Client: The target is the Myb/SANT-like domain-containing protein from Papaver somniferum: MAAFSTEEDVALIRAFYVVASEPLIGREMEGRVFWNRILEEFRASFGNNIERSTKSIQCRFTILKQNVKRYVGHVRVRCRGMAAGGYNVATAYHLGQAAYEEEGKIWRHGAVFEILKTQFGREYDPEFFHPPFKGNPEDGAEA

My starting nanobody, numbered sequentially rather than by an antibody scheme, is: DVQLQASGGGSVQAGGSLRLSCVASQNISDFLNMGWYRQVPGSQRERVALISSKGTGYAGSVEGRFTISRDNAKNSIYLQMNNLKPEDSAVYYCRARSFNIYWGQGTQVTVSS

Folding the sequences together gives this model.
């Protein structure tokens, strides 16, 4: 199975964004129909001159999601530690990448990460600290 | 992680109305879509309504009776359910889609004849 290039990874994320932003209802479900539409959008980015199956883009999407989530988690921990550790945000990213790579994979998803950080909100921004969720007052600081 | 909290369920007579609310732990404008799903025991969850920056969508069985809306300032979406029927009885779940999928806990809606 041919490895996905960075250009293909970026196209996949952008195709997902386009399709998932459509408010489509009826018998459309996340699964074969949803992913077939993503494949159509993905191939259109290459003038329909690229051969990937629906299954291969689903598998790649899962891999990208898992890898980026792990990376963001490692960087977020280091961002939370900046004050105590006396280092800046650039160092937090270097330390987070090192921690990610210690788990056995080379970090190579920088382009995908920048899209996710920028376009999918604070969910993928390791520098953002979530305020306590409104619900139970005892979950955060006392009233 | 992203958290969603649904509320507003309850019991009502047929023809009545209920309004469901779902609050998110982050700005809802950051999601690609949000929506309401429902499930009766023994069945798959079905889509009821979706909202995104591109508009809204409804299942045919609820179109004209249910309205999805959002309030970015409150990080919330709502489902206004009018002219309720016994077949609308279900556990209702809110869902947010980003790169990941997030679900709220269910809220029970029961419509009596």
């Amino acid at each position: 199975m041919a490895a996905f290039s960075t250009e293909e990874d970026v196209a996949l994320i952008r195709a997902f964004y386009v399709v998932a932003s459509e408010p489509l209802i009826g018998r459309e479900m996340e699964g074969r129909v949803f992913w077939n539409r993503i494949l159509e959008e993905f191939r259109a980015s290459f003038g329909n001159n690229i051969e990937r199956s629906t299954k291969s883009i689903q598998c790649r999407f899962t891999i990208l999601k898992q890898n980026v989530k792990r990376y963001v988690g490692h960087v977020r921990v280091r961002c939370r530690g900046m004050a105590a550790g006396g280092y800046n945000v650039a160092t937090a990213y270097h330390l987070g990448q090192a921690a990610y790579e210690e788990e056995g994979k080379i970090w190579r998803h920088g382009a995908v990460f920048e899209i996710l950080k920028t376009q999918f909100g604070r969910e993928y921004d390791p520098e953002f600290f979530h305020p306590p969720f409104k619900g139970n007052p005892e979950d955060g600081a006392e009233a | 992680d992203v958290q969603l909290q649904a509320s507003g369920g309850g019991s009502v007579q047929a023809g009545g109305s209920l309004r469901l609310s779902c609050v998110a732990s982050q700005n809802i404008s950051d999601f690609l879509n949000m929506g309401w799903y429902r499930q009766v025991p023994g069945s798959q969850r079905e889509r009821v309504a979706l909202i995104s920056s591109k508009g809204t969508g409804y299942a045919g069985s609820v179109e004209g009776r249910f309205t999805i809306s959002r309030d970015n300032a409150k990080n919330s979406i709502y489902l206004q359910m009018n002219n309720l029927k016994p077949e609308d009885s279900a556990v209702y779940y809110c869902r947010a889609r980003s790169f990941n999928i997030y679900w709220g806990q269910g809220t029970q809606v029961t419509v009596s004849s």

Consultant: All structures and outcomes here are computational predictions, not measurements.

Client: Would you expect Leu32Asp + Phe99His + Tyr102Trp to help this binder engage the target? In CDR1, Leu32 rests against target Phe16, Tyr17, Ala20 and Phe120. In CDR3, Phe99 contacts target Ile13, Phe61, Leu64, Lys65, Leu116 and Tyr124, while Tyr102 hydrogen-bonds to target Glu123.

Consultant: No, it should greatly hinder engagement. No reliable bound arrangement emerges. Putting polar groups against two hydrophobic patches is a plausible cause, though the three changes cannot be separated.

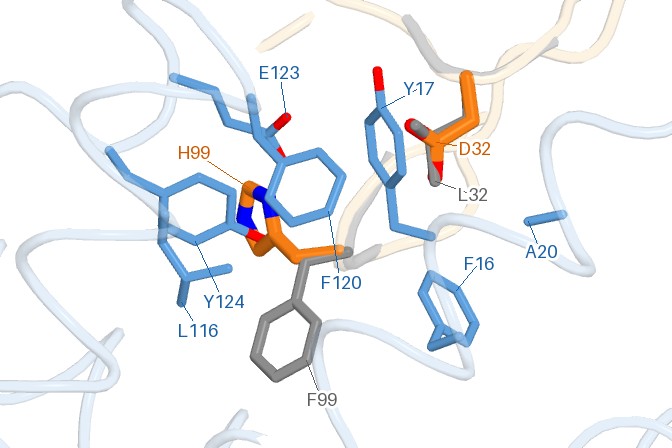
Phe99His and Leu32Asp overlaid on the earlier pose, with old side chains gray, new ones orange, and target residues including Phe16, Tyr17 and Leu116 blue. These views use one predicted model apiece and draw its polar contacts as dashes; some don't hold up in repeat predictions, and the text doesn't count them.

Client: Predict the consequence of Tyr102His alone, at that contact with target Glu123.

Consultant: Probably no change in engagement. Histidine keeps the hydrogen bond, which may be all this position needs. Binder Arg95 loses its salt bridge to target Glu30 without apparent cost.

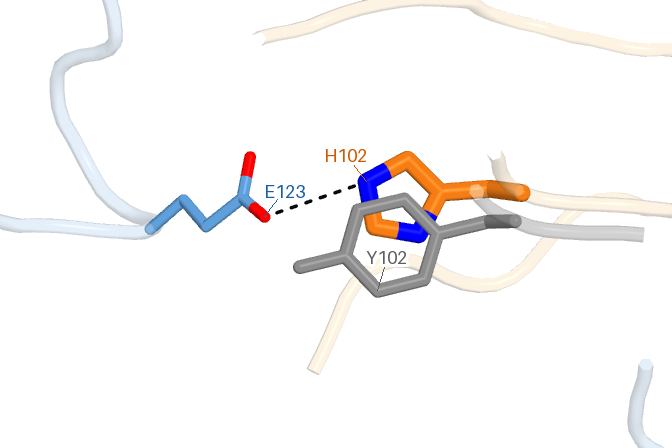
Tyr102His beside target Glu123.

Client: Tyr58 in CDR2 only grazes target Ile25. Is the Tyr58Phe mutant a stronger binder than the running best?

Consultant: No, it is predicted to be equivalent. Phenylalanine makes the same marginal contact, suggesting that the hydroxyl contributes little.

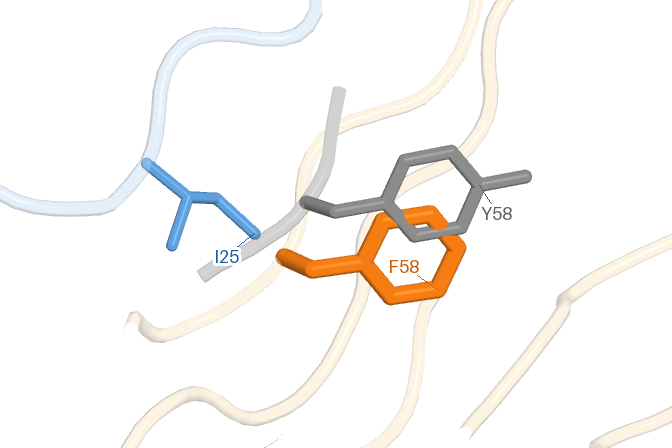
Tyr58Phe near target Ile25.

Client: Is binding diminished in Gly55Asn + Ser98Gly + Ile101Leu? Gly55 in CDR2 skims target Pro23; in CDR3, Ser98 hydrogen-bonds to target Glu123 and Ile101 hardly reaches target Glu30.

Consultant: Yes, predicted binding is sharply diminished, so the starting design remains the running best. There is no dependable pose to inspect. Glycine removes the serine hydroxyl and may loosen CDR3, but either accompanying change could also be responsible.

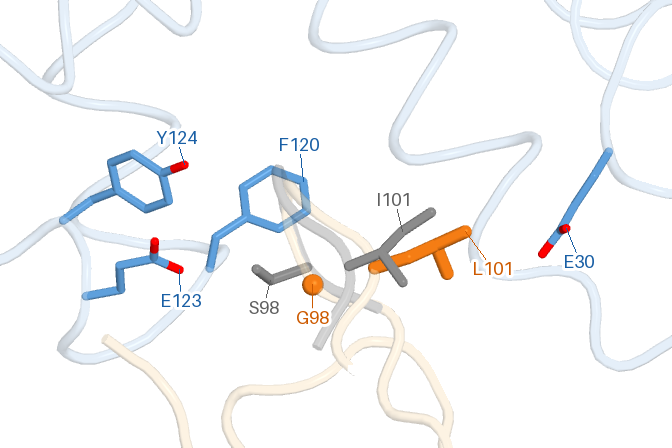
Ser98Gly and Ile101Leu with target Glu30, Phe120, Glu123 and Tyr124.

Client: Is Asp30Phe + Leu32Val worth synthesizing for tighter binding? In CDR1, Asp30 touches target Gly121, and Leu32 occupies the patch around target Tyr17.

Consultant: Yes, likely worth it: predicted binding improves, making this the running best. Phe30 contacts target Phe120 as well as Gly121. Val32 keeps target Tyr17, Ala20 and Phe120, trading Phe16 for Ser21, and binder Lys54 gains a hydrogen bond to that serine. Better nonpolar packing may explain the gain, but neither change can claim it alone.

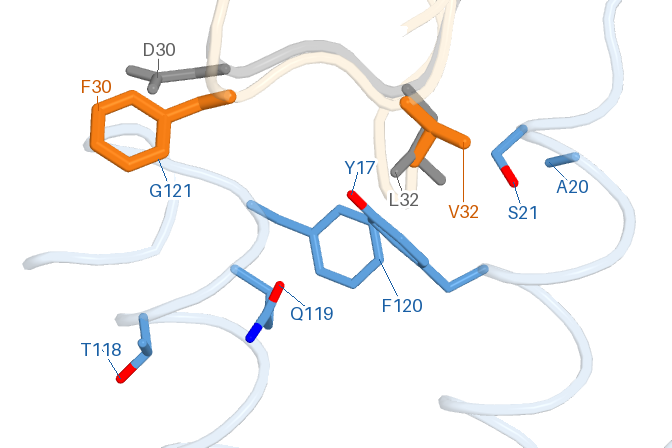
Asp30Phe and Leu32Val with target Tyr17, Ala20, Ser21, Phe120 and Gly121.

Client: Binder Phe99 sits in the pocket lined by target Ile13, Phe61, Leu64 and Leu116. After Phe99Leu, how well does the nanobody bind?

Consultant: Probably better than before, and the change is carried forward. Leu99 gives up target Ile13 and Leu64 but gains Phe16 and Phe120, and its backbone hydrogen-bonds to target Lys65. The smaller, branched side chain may let the loop seat better while keeping the pocket hydrophobic.

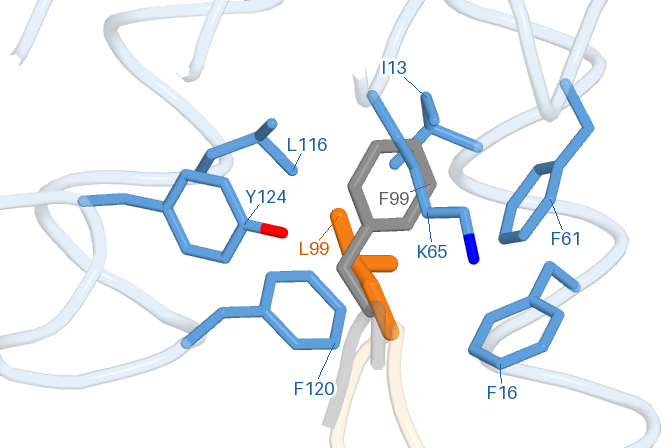
Phe99Leu among target Ile13, Phe16, Phe61, Lys65 and Phe120.

Client: Would you expect Phe30Asn + Leu99Phe to help? Binder Phe30 currently lies against target Phe120 and Gly121, and Leu99 fills that pocket.

Consultant: No, it should hinder engagement. Asn30 retains only target Gly121, while Phe99 resumes its former contacts and loses the backbone hydrogen bond. Undoing the favorable leucine probably accounts for at least part of the decline.

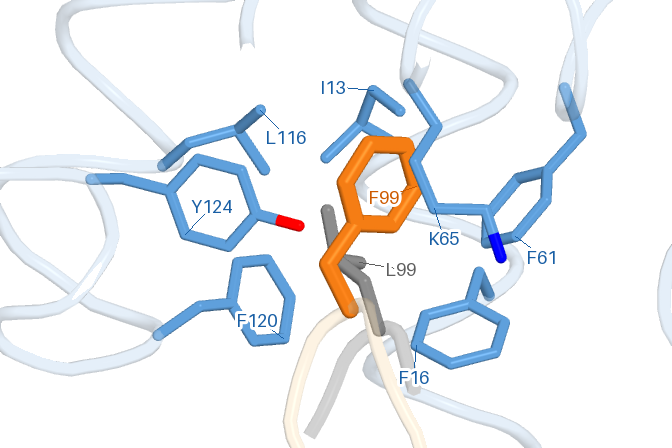
Leu99Phe among target Phe16, Phe61, Lys65 and Leu116.

Client: Predict the consequence of Phe30Asp + Leu99Phe, which returns those same two contact positions to their starting residues.

Consultant: Probably weaker engagement. Asp30 touches target Phe120 and Gly121 and hydrogen-bonds to the Arg122 backbone, but Phe99 again lacks target Phe16, Phe120 and the bond to Lys65. The reversion shared by both mutants is the likelier cause.

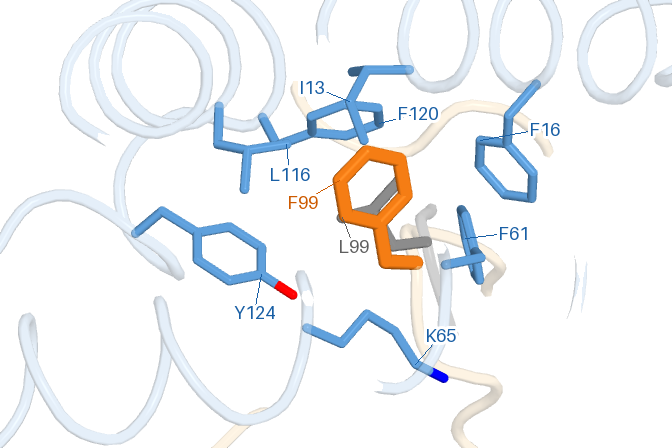
Leu99Phe with target Ile13, Phe61, Leu116 and Tyr124.

Client: Is Leu99Asn, replacing the leucine between target Phe16, Phe61 and Leu116, a stronger binder than the running best?

Consultant: No, it is predicted to be far weaker, with no trustworthy pose. Asparagine is close to leucine in size, so polarity is the likely problem: burying an amide costs hydrogen bonds to water that this pocket may not replace.

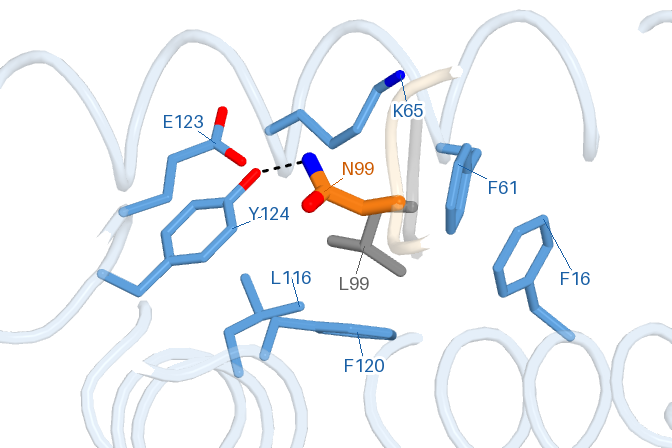
Leu99Asn with target Phe16, Phe61, Leu116 and Phe120.

Client: Is binding diminished in Phe30Gly + Gly55Asp + Ala59Gly? Binder Phe30 covers target Phe120 and Gly121, while Gly55 and Ala59 in CDR2 just brush target Pro23 and Ile25, respectively.

Consultant: Yes, modelled binding falls steeply. Asp55 now contacts target Pro23, but Gly30 and Gly59 scarcely reach the target. Binder Arg47 and Lys54 also lose hydrogen bonds to target Gly26 and Ser21. Two added glycines and one removed could disturb the loop shapes, though no single cause is isolated.

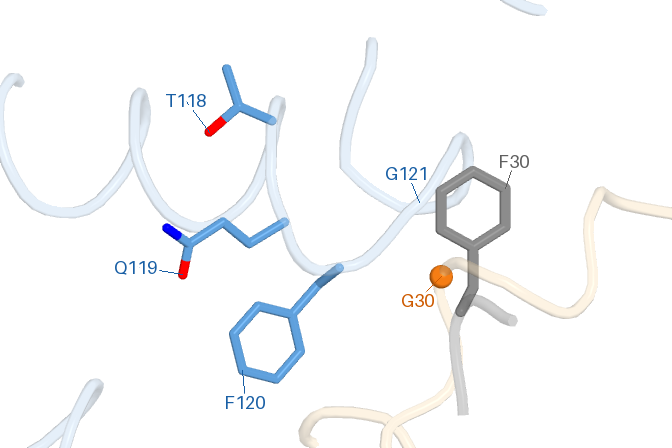
Phe30Gly beside target Thr118, Gln119, Phe120 and Gly121.

Client: Is Leu50Phe + Gly57Ala + Ser98Thr worth synthesizing? In CDR2, Leu50 contacts target Pro23 and Ile25, which Gly57 only grazes. Binder Ser98 now lightly touches target Phe16 and Phe120.

Consultant: Yes, likely worth it: computed binding is stronger, and all three changes join the running best. Phe50 lies along target Ser21, Glu22 and Pro23, and Ala57 meets target Pro23 and Leu24. Thr98 rests on target Phe120 while hydrogen-bonding to Glu123, as its methyl and hydroxyl allow. Together they seem to fit more closely, but their individual shares are unknown.

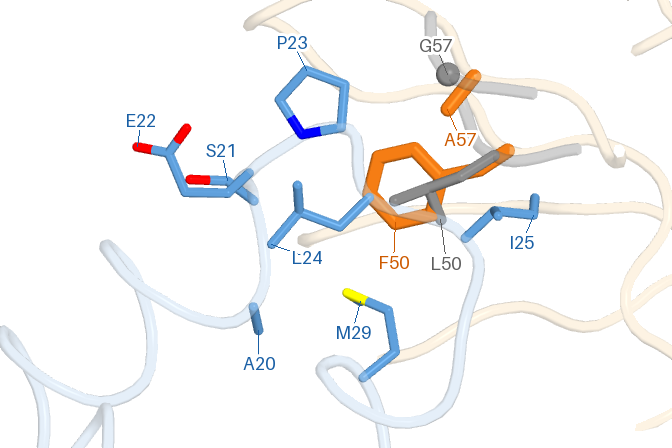
Leu50Phe and Gly57Ala along target Ser21, Glu22, Pro23, Leu24 and Ile25.

Client: Binder Val32 nestles against target Tyr17, Ala20, Ser21 and Phe120. After Val32Glu, how well does the nanobody bind?

Consultant: Probably far less well. Glu32 still reaches target Tyr17, Ala20 and Phe120, but binder Ala57 and Thr98 lose their packing against target Leu24 and Phe120. A carboxylate is presumably costly to bury on this largely nonpolar patch.

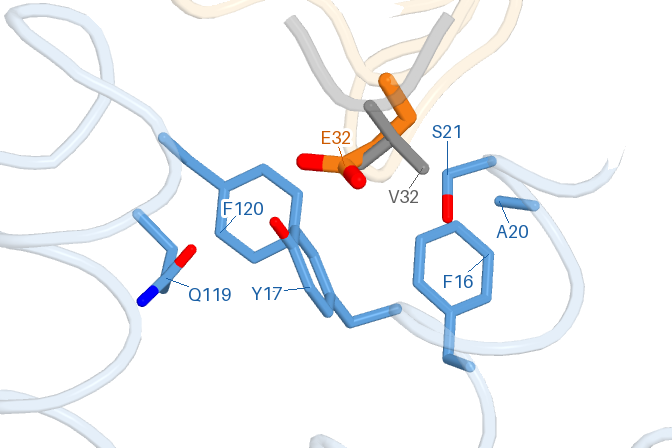
Val32Glu facing target Tyr17, Ala20, Ser21 and Phe120.

Client: Ser52 in CDR2 touches target Ser21 and hydrogen-bonds to its backbone. Would you expect Ser52Ile to help?

Consultant: No, it should severely hinder engagement. Ile52 keeps the contact without the hydrogen bond, and binder Lys54 loses its bonds to target Val18 and Ser21. A bulkier side chain with no hydroxyl probably disrupts this polar network.

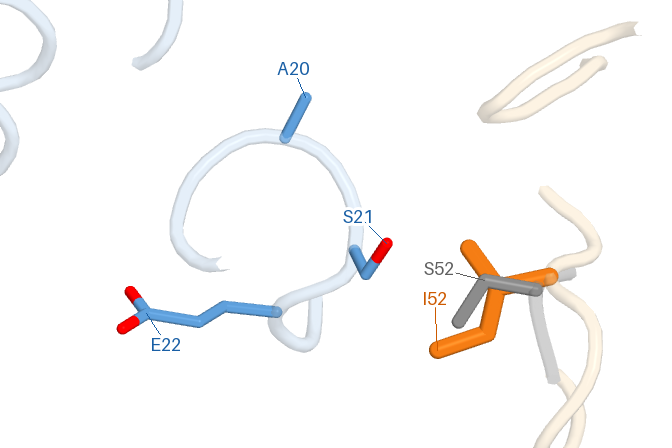
Ser52Ile beside target Ala20, Ser21 and Glu22.

Client: Predict the consequence of Ser52Leu, at that same link to target Ser21.

Consultant: Probably much weaker engagement. Leu52 touches target Ser21, Glu22 and Pro23, yet the hydrogen bond disappears and binder Phe50 loses target Ser21 and Glu22. Both replacements suggest that extra nonpolar surface cannot substitute for a small hydrogen-bonding residue here.

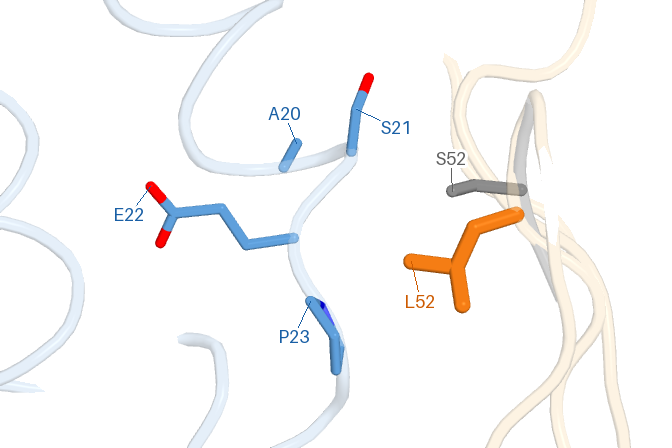
Ser52Leu beside target Ala20, Ser21, Glu22 and Pro23.

Client: Is Phe30Asn alone, replacing the ring against target Phe120 and Gly121, a stronger binder than the running best?

Consultant: No, it is expected to be equivalent, so Phe30 stays. Asn30 keeps both contacts and hydrogen-bonds to the backbone of target Gln119. The ring appears dispensable, which supports attributing the earlier Phe30Asn + Leu99Phe decline to position 99, although the surrounding design differs.

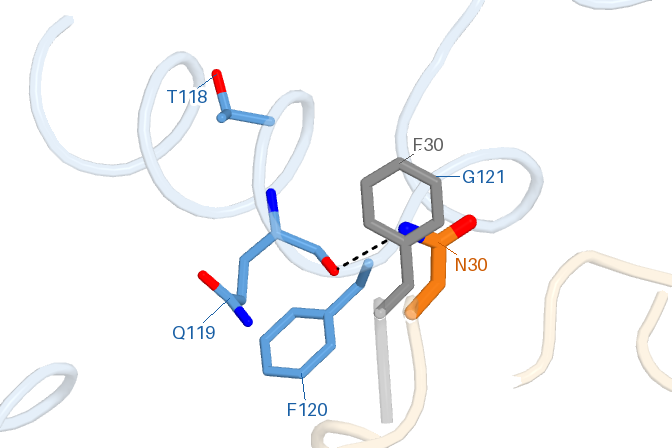
Phe30Asn with target Gln119, Phe120 and Gly121.

Client: Binder Ala59 makes only glancing contact with target Ile25. Is binding diminished in Ala59His?

Consultant: No, predicted binding is about the same, and the alanine is kept. His59 finds no lasting partner, and binder Arg47 and Ala57 shed some contacts. Why those losses cost so little is unclear from the contacts.

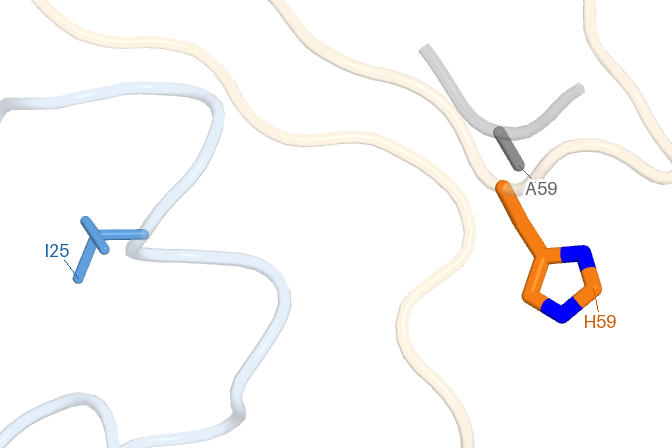
Ala59His near target Ile25.

Client: Arg95 in CDR3 forms a salt bridge with target Glu30. Is Arg95Asn worth synthesizing for tighter binding?

Consultant: Probably not; modelled binding looks unchanged. Asn95 makes no stable contact, and binder Arg47 also loses its bridge to Glu30, while binder Arg97 gains a hydrogen bond to the target Met29 backbone. That bond may compensate, or the bridges may contribute little because water competes for the charges.

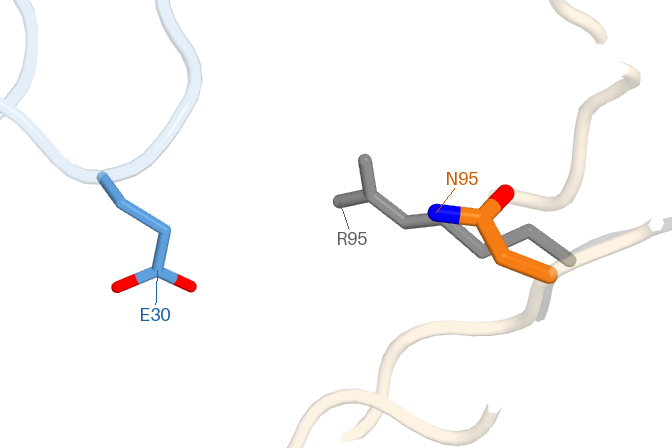
Arg95Asn near target Glu30.

Client: Which design is best overall?

Consultant: The one carrying Asp30Phe + Leu32Val + Leu50Phe + Gly57Ala + Ser98Thr + Phe99Leu. It is predicted to bind far better than the starting design, with a confidently modelled interface. Its sequence is: DVQLQASGGGSVQAGGSLRLSCVASQNISFFVNMGWYRQVPGSQRERVAFISSKGTAYAGSVEGRFTISRDNAKNSIYLQMNNLKPEDSAVYYCRARTLNIYWGQGTQVTVSS

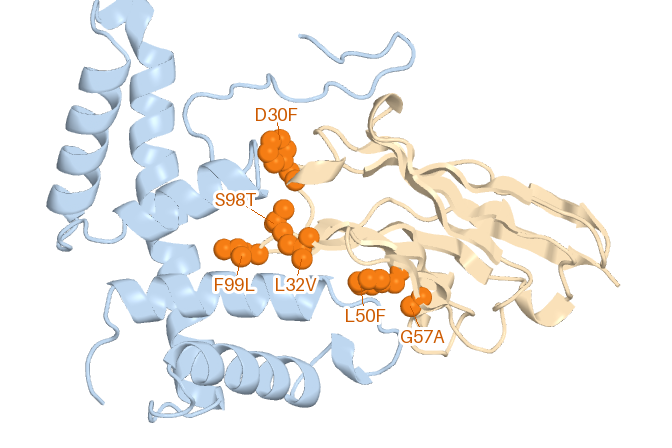
The final complex, with the target pale blue, the binder pale orange and side chains that differ from the start as orange spheres.

Client: What does this target want from a binder?

Consultant: The predictions favor two hydrophobic anchors. At binder position 99, leucine suits the pocket around target Phe16, Phe61 and Leu116 better than phenylalanine does. At position 32, a compact nonpolar residue such as valine suits target Tyr17, Ala20 and Phe120.

They also favor keeping binder Ser52 bonded to the target Ser21 backbone, with Lys54 alongside. Binder Phe50, Ala57 and Thr98 are favored as a group: the first two cover the target loop around Pro23, and Thr98 joins Asn100 and Tyr102 in hydrogen-bonding to target Glu123. Binder positions 30, 58, 59, 95 and 102 each tolerate the one replacement tried alone.

The predictions argue against polar or charged residues at the anchors, against bulky hydrophobic residues at position 52 and, less certainly because they appear only in combinations, against adding glycines to the binding loops or replacing binder Gly55.